Engineer: The target is an ACT domain-containing protein from fabids: MNLVKMVLLQVTVKTLKKGFLINVLLEKNSPGMLVSVLEAFEELGLDVLDARVSCEDSFQLEAVGRESHKNDSVDAQVVKQAVLQAIKKED

The starting minibinder is: MEEEEKKKKRRIYKEIEFPNGKVMRVIIEEGDDITLTAELYRKGEEGEKEFSIKFNLEKEPGEIKFKLNSDELKALIDALKEVNELIEILKELQ

Co-folded model of the target and the binder:
Amino acid sequence: MNLVKMVLLQVTVKTLKKGFLINVLLEKNSPGMLVSVLEAFEELGLDVLDARVSCEDSFQLEAVGRESHKNDSVDAQVVKQAVLQAIKKED
Amino acid sequence: MEEEEKKKKRRIYKEIEFPNGKVMRVIIEEGDDITLTAELYRKGEEGEKEFSIKFNLEKEPGEIKFKLNSDELKALIDALKEVNELIEILKELQ
């Protein structure tokens, strides 16, 4: 049995009519977290239509992203995995 | 008794011009904290900015809001990476 150090991480991605609604809540923050998440958006080819970011004791992001080109098969699971990888990379 | 009068500031300016006729100006200021300001405007119309946002990457302010297309997002990411490198250099000097 290990003593659980609870770090809350919630990543949700919902498909919208014109893009994805992305929510991230992580009960810690690091200086590179915003950059890492934005890199994931850029690598997926997403325009950021709206974003709110709070980065003090915790990292909180709500963003609406839309594919710059509709040629790719990008769905909510692909987006979610990309964001999770970006967070893990900064961890 | 403390005083901090040597507020030496370093300011770096970068301008990125996009094919659609817009310019992103990035201003990196080294004061008490390191901050980055990103301004987007149409070339020749810098007084009528489409947006201006400011990041404090050491304390990361409360809520910031922005809207960027893919090219503008890449430009902002590159600028933020440059600021992160500056922060790392400043930490090494301590």

Analyst: Every complex here is a model, so structures and binding outcomes alike are predicted rather than measured.

Engineer: The first candidate mutates the binder from I to F at position 27 and P to S at 61, both in strands. I27 has no lasting target contact, and P61 only grazes the target's C55 and E56.

Analyst: It is favored by the calculation and becomes the current lead. F27 makes no lasting contact either, but S61 rests against the target's E56, and binder G62 gains a backbone hydrogen bond with target C55. Removing proline's rigid ring may let the strands pair further, though the two mutations aren't separated.

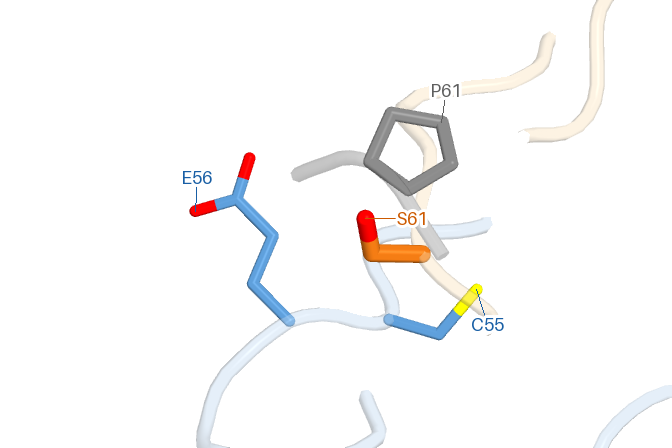
P to S at 61 beside target C55 and E56, with the old side chain gray, the new one orange and target residues blue. Each close-up shows one of several predicted models, with close polar atoms joined by dashes; the text follows the consensus of the predictions, so the two can differ.

Engineer: What about F to N at 27, away from the interface, with S back to P at 61, where serine meets the target's E56?

Analyst: That underperforms in silico. N27 stays clear of the target, P61 only brushes its C55, and binder E63 loses target S54. This fits proline hindering the strand, although position 27 could also matter.

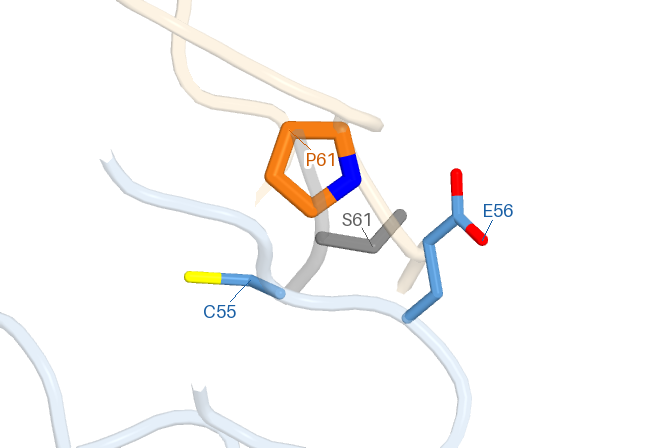
S to P at 61, with target C55 and E56.

Engineer: Take F to I at 66 and K to Y at 74. F66 sits in the pairing strand against the target's L38, V48 and A51, while helical K74 touches its E42.

Analyst: A far weaker binder is expected, and no reliable docked arrangement emerges. Isoleucine may fill that hydrophobic patch poorly, but the tyrosine could share the blame.

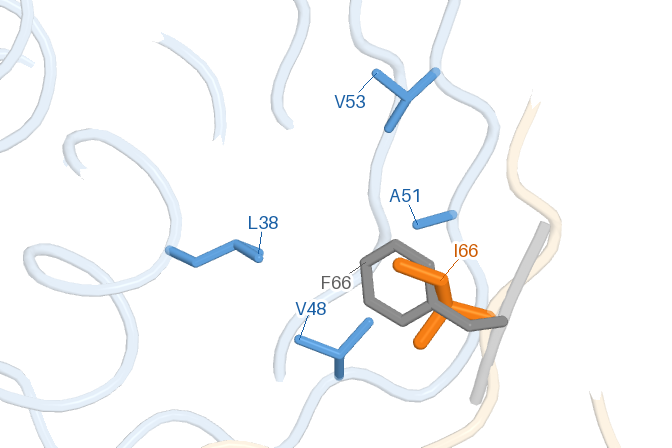
F to I at 66, with target L38, V48, A51 and V53.

Engineer: And G to L at 62 alone? The glycine's backbone hydrogen-bonds with the target's C55.

Analyst: The calculation disfavors it. L62 keeps the bond and adds side-chain contact with C55, but binder F55 loses the target's L34. The extra bulk probably disturbs neighboring packing.

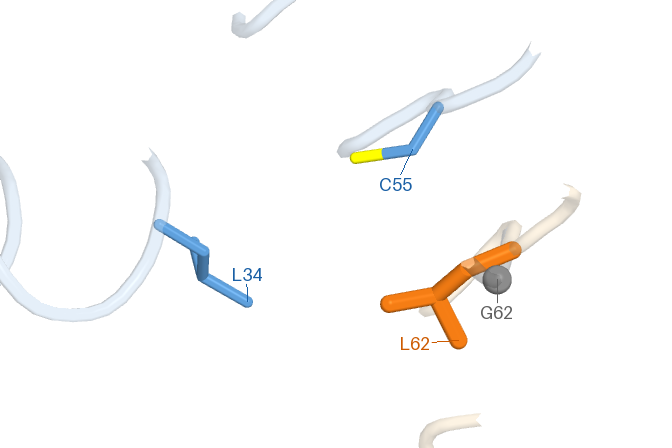
G to L at 62, with target L34 and C55.

Engineer: Suppose we make K to V at 65 and L to W at 73. K65 lies along the target's R52, and L73, in the binder's helix, meets target L38, F41 and E42.

Analyst: This underperforms badly in silico, with no dependable placement of the binder. Tryptophan may be too big to sit against the target's helix, though the valine's effect can't be separated.

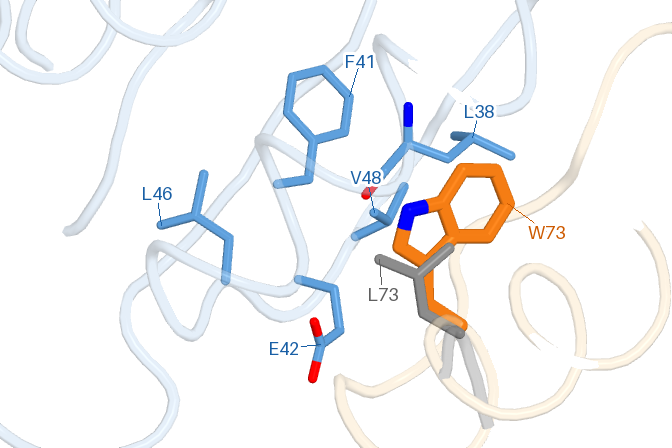
L to W at 73, overlaid on the earlier pose, with target L38, F41, E42, L46 and V48.

Engineer: How about L to V at 68 and S to Q at 70? L68, in a loop, pairs its backbone with the target's V48. S70, in the helix that follows, bonds through its backbone to target D47.

Analyst: The pair is strongly favored by the calculation, and the current lead takes both. Those bonds survive, while V68 now nestles against target V48. Q70 reaches the target's G45 and hydrogen-bonds to its L46 backbone. A compact hydrophobe and a longer polar side chain plausibly secure this end of the interface together.

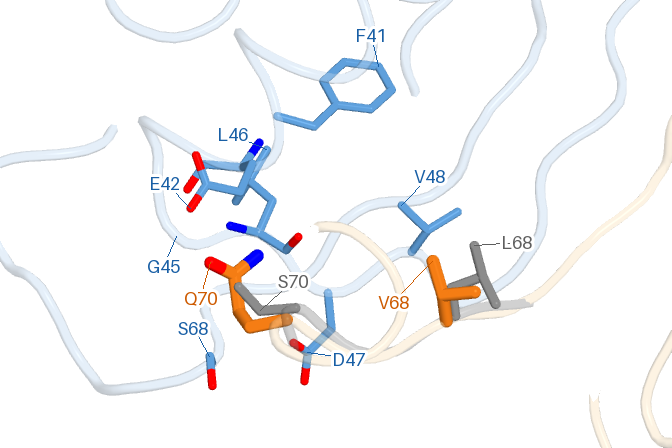
L to V at 68 and S to Q at 70, with target residues including G45, L46, D47 and V48.

Engineer: Consider F to I at 55 and F to M at 66. Binder F55, on a neighboring strand, touches the target's L34 and C55, and F66 covers its L38, V48 and A51.

Analyst: We expect a weaker binder. I55 hardly reaches L34. M66 retains L38 and the backbone bond to A51, but loses the packing against V48 and A51. Both replacements probably cover less hydrophobic surface than the rings did.

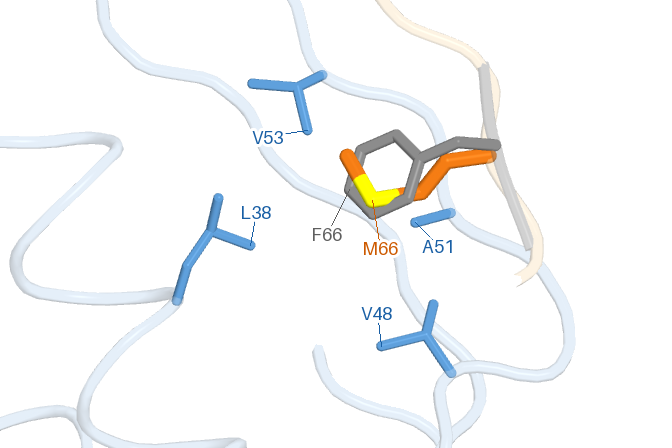
F to M at 66, with target L38, V48, A51 and V53.

Engineer: What if that F66 goes to Y, with K to H at 67, a loop residue resting on the target's L49?

Analyst: It is heavily disfavored by the calculation. H67 keeps L49 and hydrogen-bonds to target D47, but Y66 merely skims target V48 and L49, losing L38 and the backbone bond to A51. The hydroxyl may be unwelcome in that nonpolar site, though histidine may contribute too.

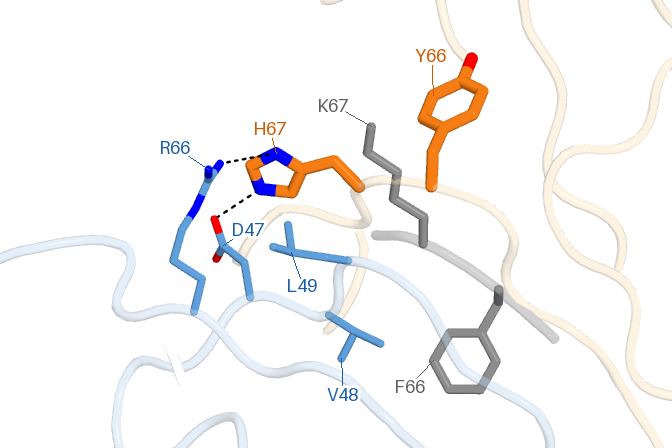
F to Y at 66 and K to H at 67, with target D47, V48, L49 and R66.

Engineer: Now N to Y at 69 and K to Q at 81. Loop residue N69 grazes the target's D47. Helical K81 touches target V35 and forms a salt bridge with E39.

Analyst: In silico, it underperforms by a wide margin. Y69 leans on D47, and Q81 keeps V35 but cannot form the salt bridge. Losing that charge pair is a plausible cause, though binder F55 also leaves target L34 and the tyrosine may be involved.

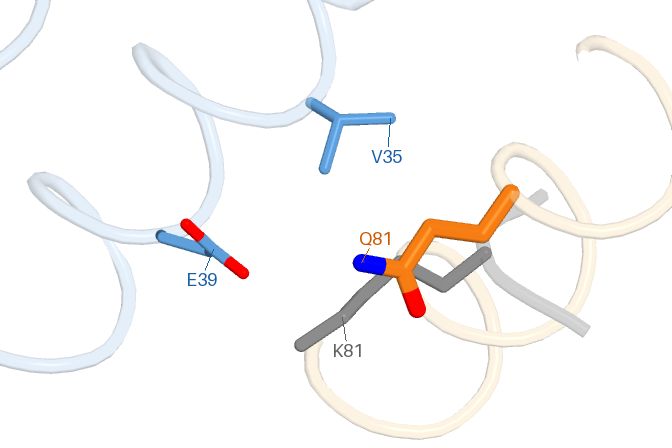
K to Q at 81, with target V35 and E39.

Engineer: What happens with E to L at 60 and G to N at 62? E60 touches the target's P31 and hydrogen-bonds with its N29 and G32, while G62 pairs with its C55.

Analyst: The candidate is expected to bind more weakly. L60 trades those loop contacts for C55, and N62 loses the backbone pairing. Together they seem to loosen this end of the strand.

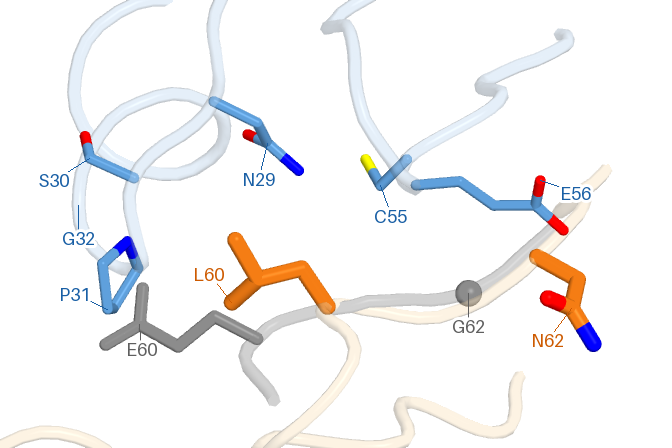
E to L at 60 and G to N at 62, with target N29 through G32, C55 and E56.

Engineer: Take F to I at 55 again, by the target's L34 and C55, now with L to F at 73, which faces its L38, F41 and E42.

Analyst: The calculation strongly disfavors this. I55 again scarcely meets L34, while F73 keeps leucine's contacts and adds target V48. Contacts alone don't explain so large a drop, but crowding at 73 would also fit the tryptophan result.

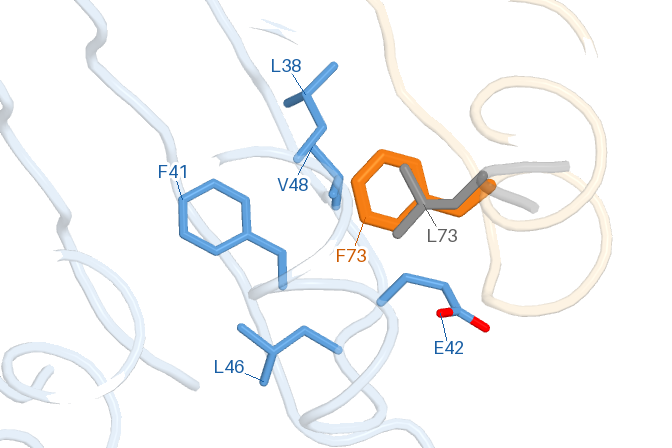
L to F at 73, with target L38, F41, E42, L46 and V48.

Engineer: And V back to L at 68, with Q to V at 70? V68 lies against the target's V48, and Q70 engages its G45, L46 and D47.

Analyst: That underperforms the current lead in silico. L68 keeps only its backbone bond to V48. V70 touches the same stretch as glutamine but loses the hydrogen bond to L46. Either loss could matter.

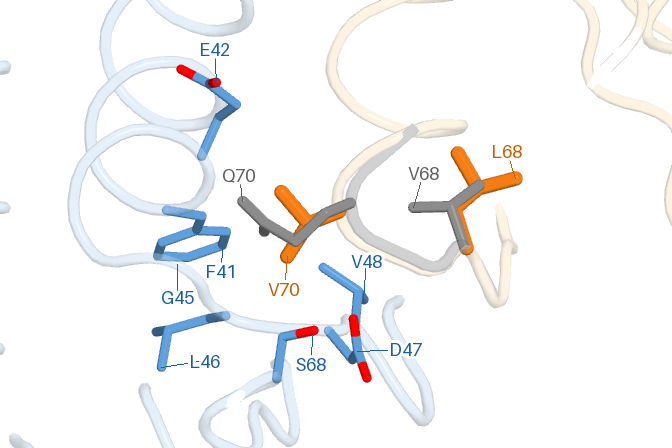
V to L at 68 and Q to V at 70, with target residues including G45, L46, D47 and V48.

Engineer: What about E to G at 60 alone, where glutamate contacts the target's N29, P31 and G32?

Analyst: It is expected to be a stronger binder and becomes the current lead. G60 keeps only the backbone bond to N29, while binder E63 gains a hydrogen bond to target S54. Glycine's flexibility may let the strand settle better, outweighing the lost contacts.

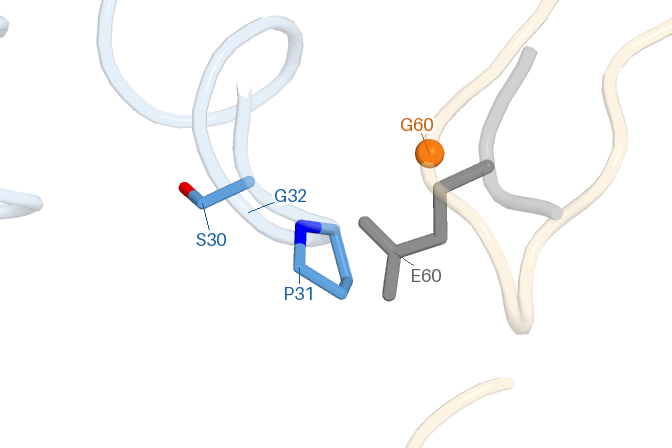
E to G at 60, with target S30, P31 and G32.

Engineer: With G60 in place, how does G to L at 62 fare, where the backbone pairs with the target's C55?

Analyst: It is sharply disfavored by the calculation. L62 keeps the pairing and touches C55, but binder F55 loses target L34 and binder E63 loses target S54. Again, the side chain appears to displace its neighbors.

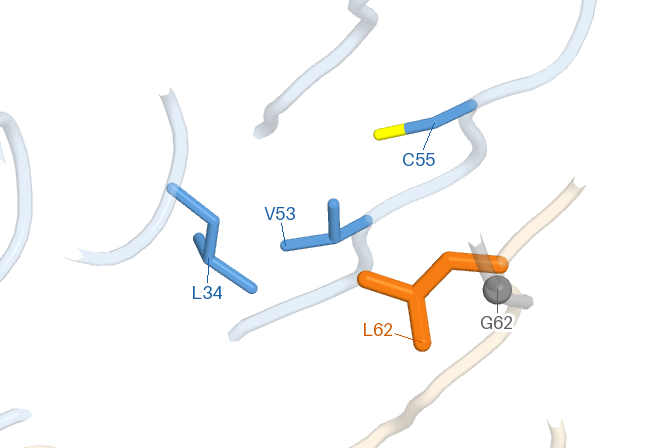
G to L at 62, with target L34, V53 and C55.

Engineer: Consider two loop mutations, L to M at 57 and K to I at 67. L57 brushes the target's P31, and K67 rests on its L49.

Analyst: The calculation sees little difference, so neither is kept. Both contacts persist. Isoleucine presumably supplies the same nonpolar contact as lysine's hydrocarbon stem.

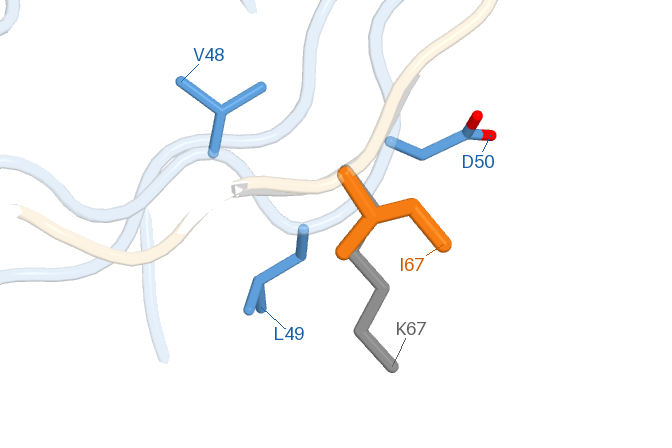
K to I at 67, with target V48, L49 and D50.

Engineer: Suppose K to R at 6, in a loop with no lasting target contact, accompanies G to L at 62, the partner of target C55.

Analyst: A weaker binder is predicted. R6 stays uninvolved. L62 moves against target E56, binder S61 takes over the C55 bond, and binder G60 loses target N29. The strand seems to slip to accommodate leucine.

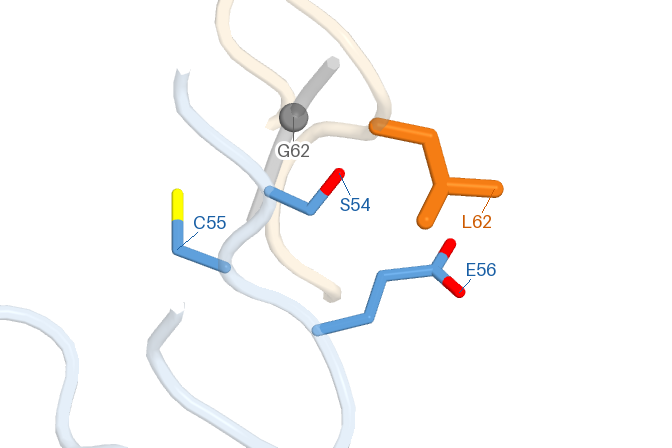
G to L at 62, with target S54, C55 and E56.

Engineer: How about I to A at 64 and N to L at 84? I64 meets the target's V53 through both backbone and side chain, while helical N84 has no consistent contact.

Analyst: It performs about equally in silico, and the current lead stands. A64 keeps only the backbone bond, and L84 picks up target P31. The gain may offset the loss, or neither may matter much.

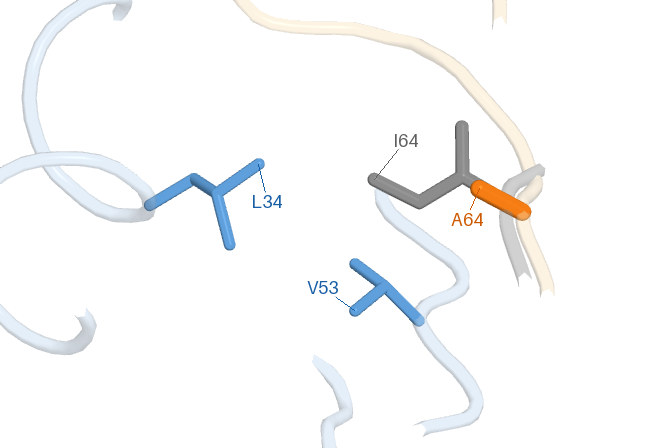
I to A at 64, with target L34 and V53.

Engineer: And G to L at 62, opposite the target's C55, with K to S at 65, which lies along its R52?

Analyst: This is expected to be a much weaker binder. L62 holds its backbone bond, but S65 only skims target D50, A51 and R52. Binder F55 loses target L34, and the hydrogen bonds to target N29 and S54 disappear. Leucine's bulk is a likely cause, perhaps compounded by the shorter serine.

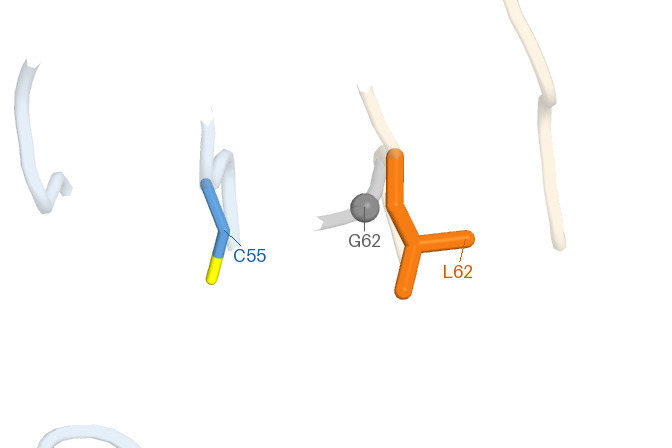
G to L at 62, with target C55.

Engineer: Which design comes out best overall?

Analyst: The one carrying F27, G60, S61, V68 and Q70. It has a confidently modeled interface and is expected to bind far more strongly than the start: MEEEEKKKKRRIYKEIEFPNGKVMRVFIEEGDDITLTAELYRKGEEGEKEFSIKFNLEKGSGEIKFKVNQDELKALIDALKEVNELIEILKELQ

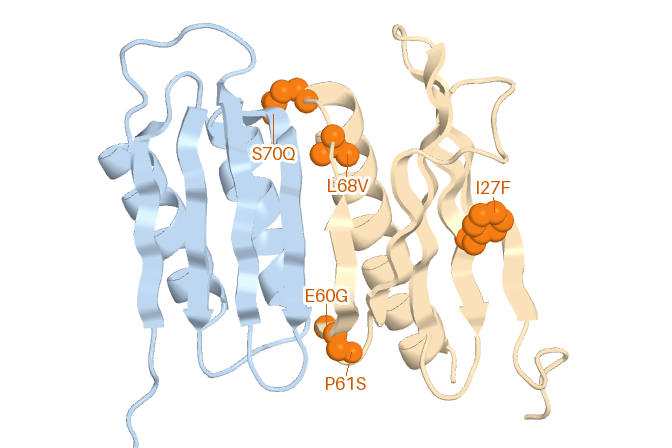
The final complex, target pale blue and binder pale orange, with side chains that differ from the start as orange spheres.

Engineer: So what does this target want from a binder?

Analyst: The predictions favor a binder whose positions 62, 64, 66 and 68 pair through the backbone with target C55, V53, A51 and V48. They prefer glycine at 60 and 62, with serine rather than proline between them. Nonpolar contact comes from binder F55 on target L34, F66 on target L38, V48 and A51, and a compact V68. Positions 64 and 67 look more tolerant.

In the binder's helix, they favor Q70 bonding to the target's L46 backbone, L73, I77 and L80 against the target's helix, and K81 opposite target E39. Many of these preferences rest on paired mutations, and I77 and L80 are never varied. The clearest thing to avoid is bulk at 62. Candidates that replace F55 or F66, put an aromatic ring at 73 or remove the charge at 81 are also disfavored, even when they add contacts.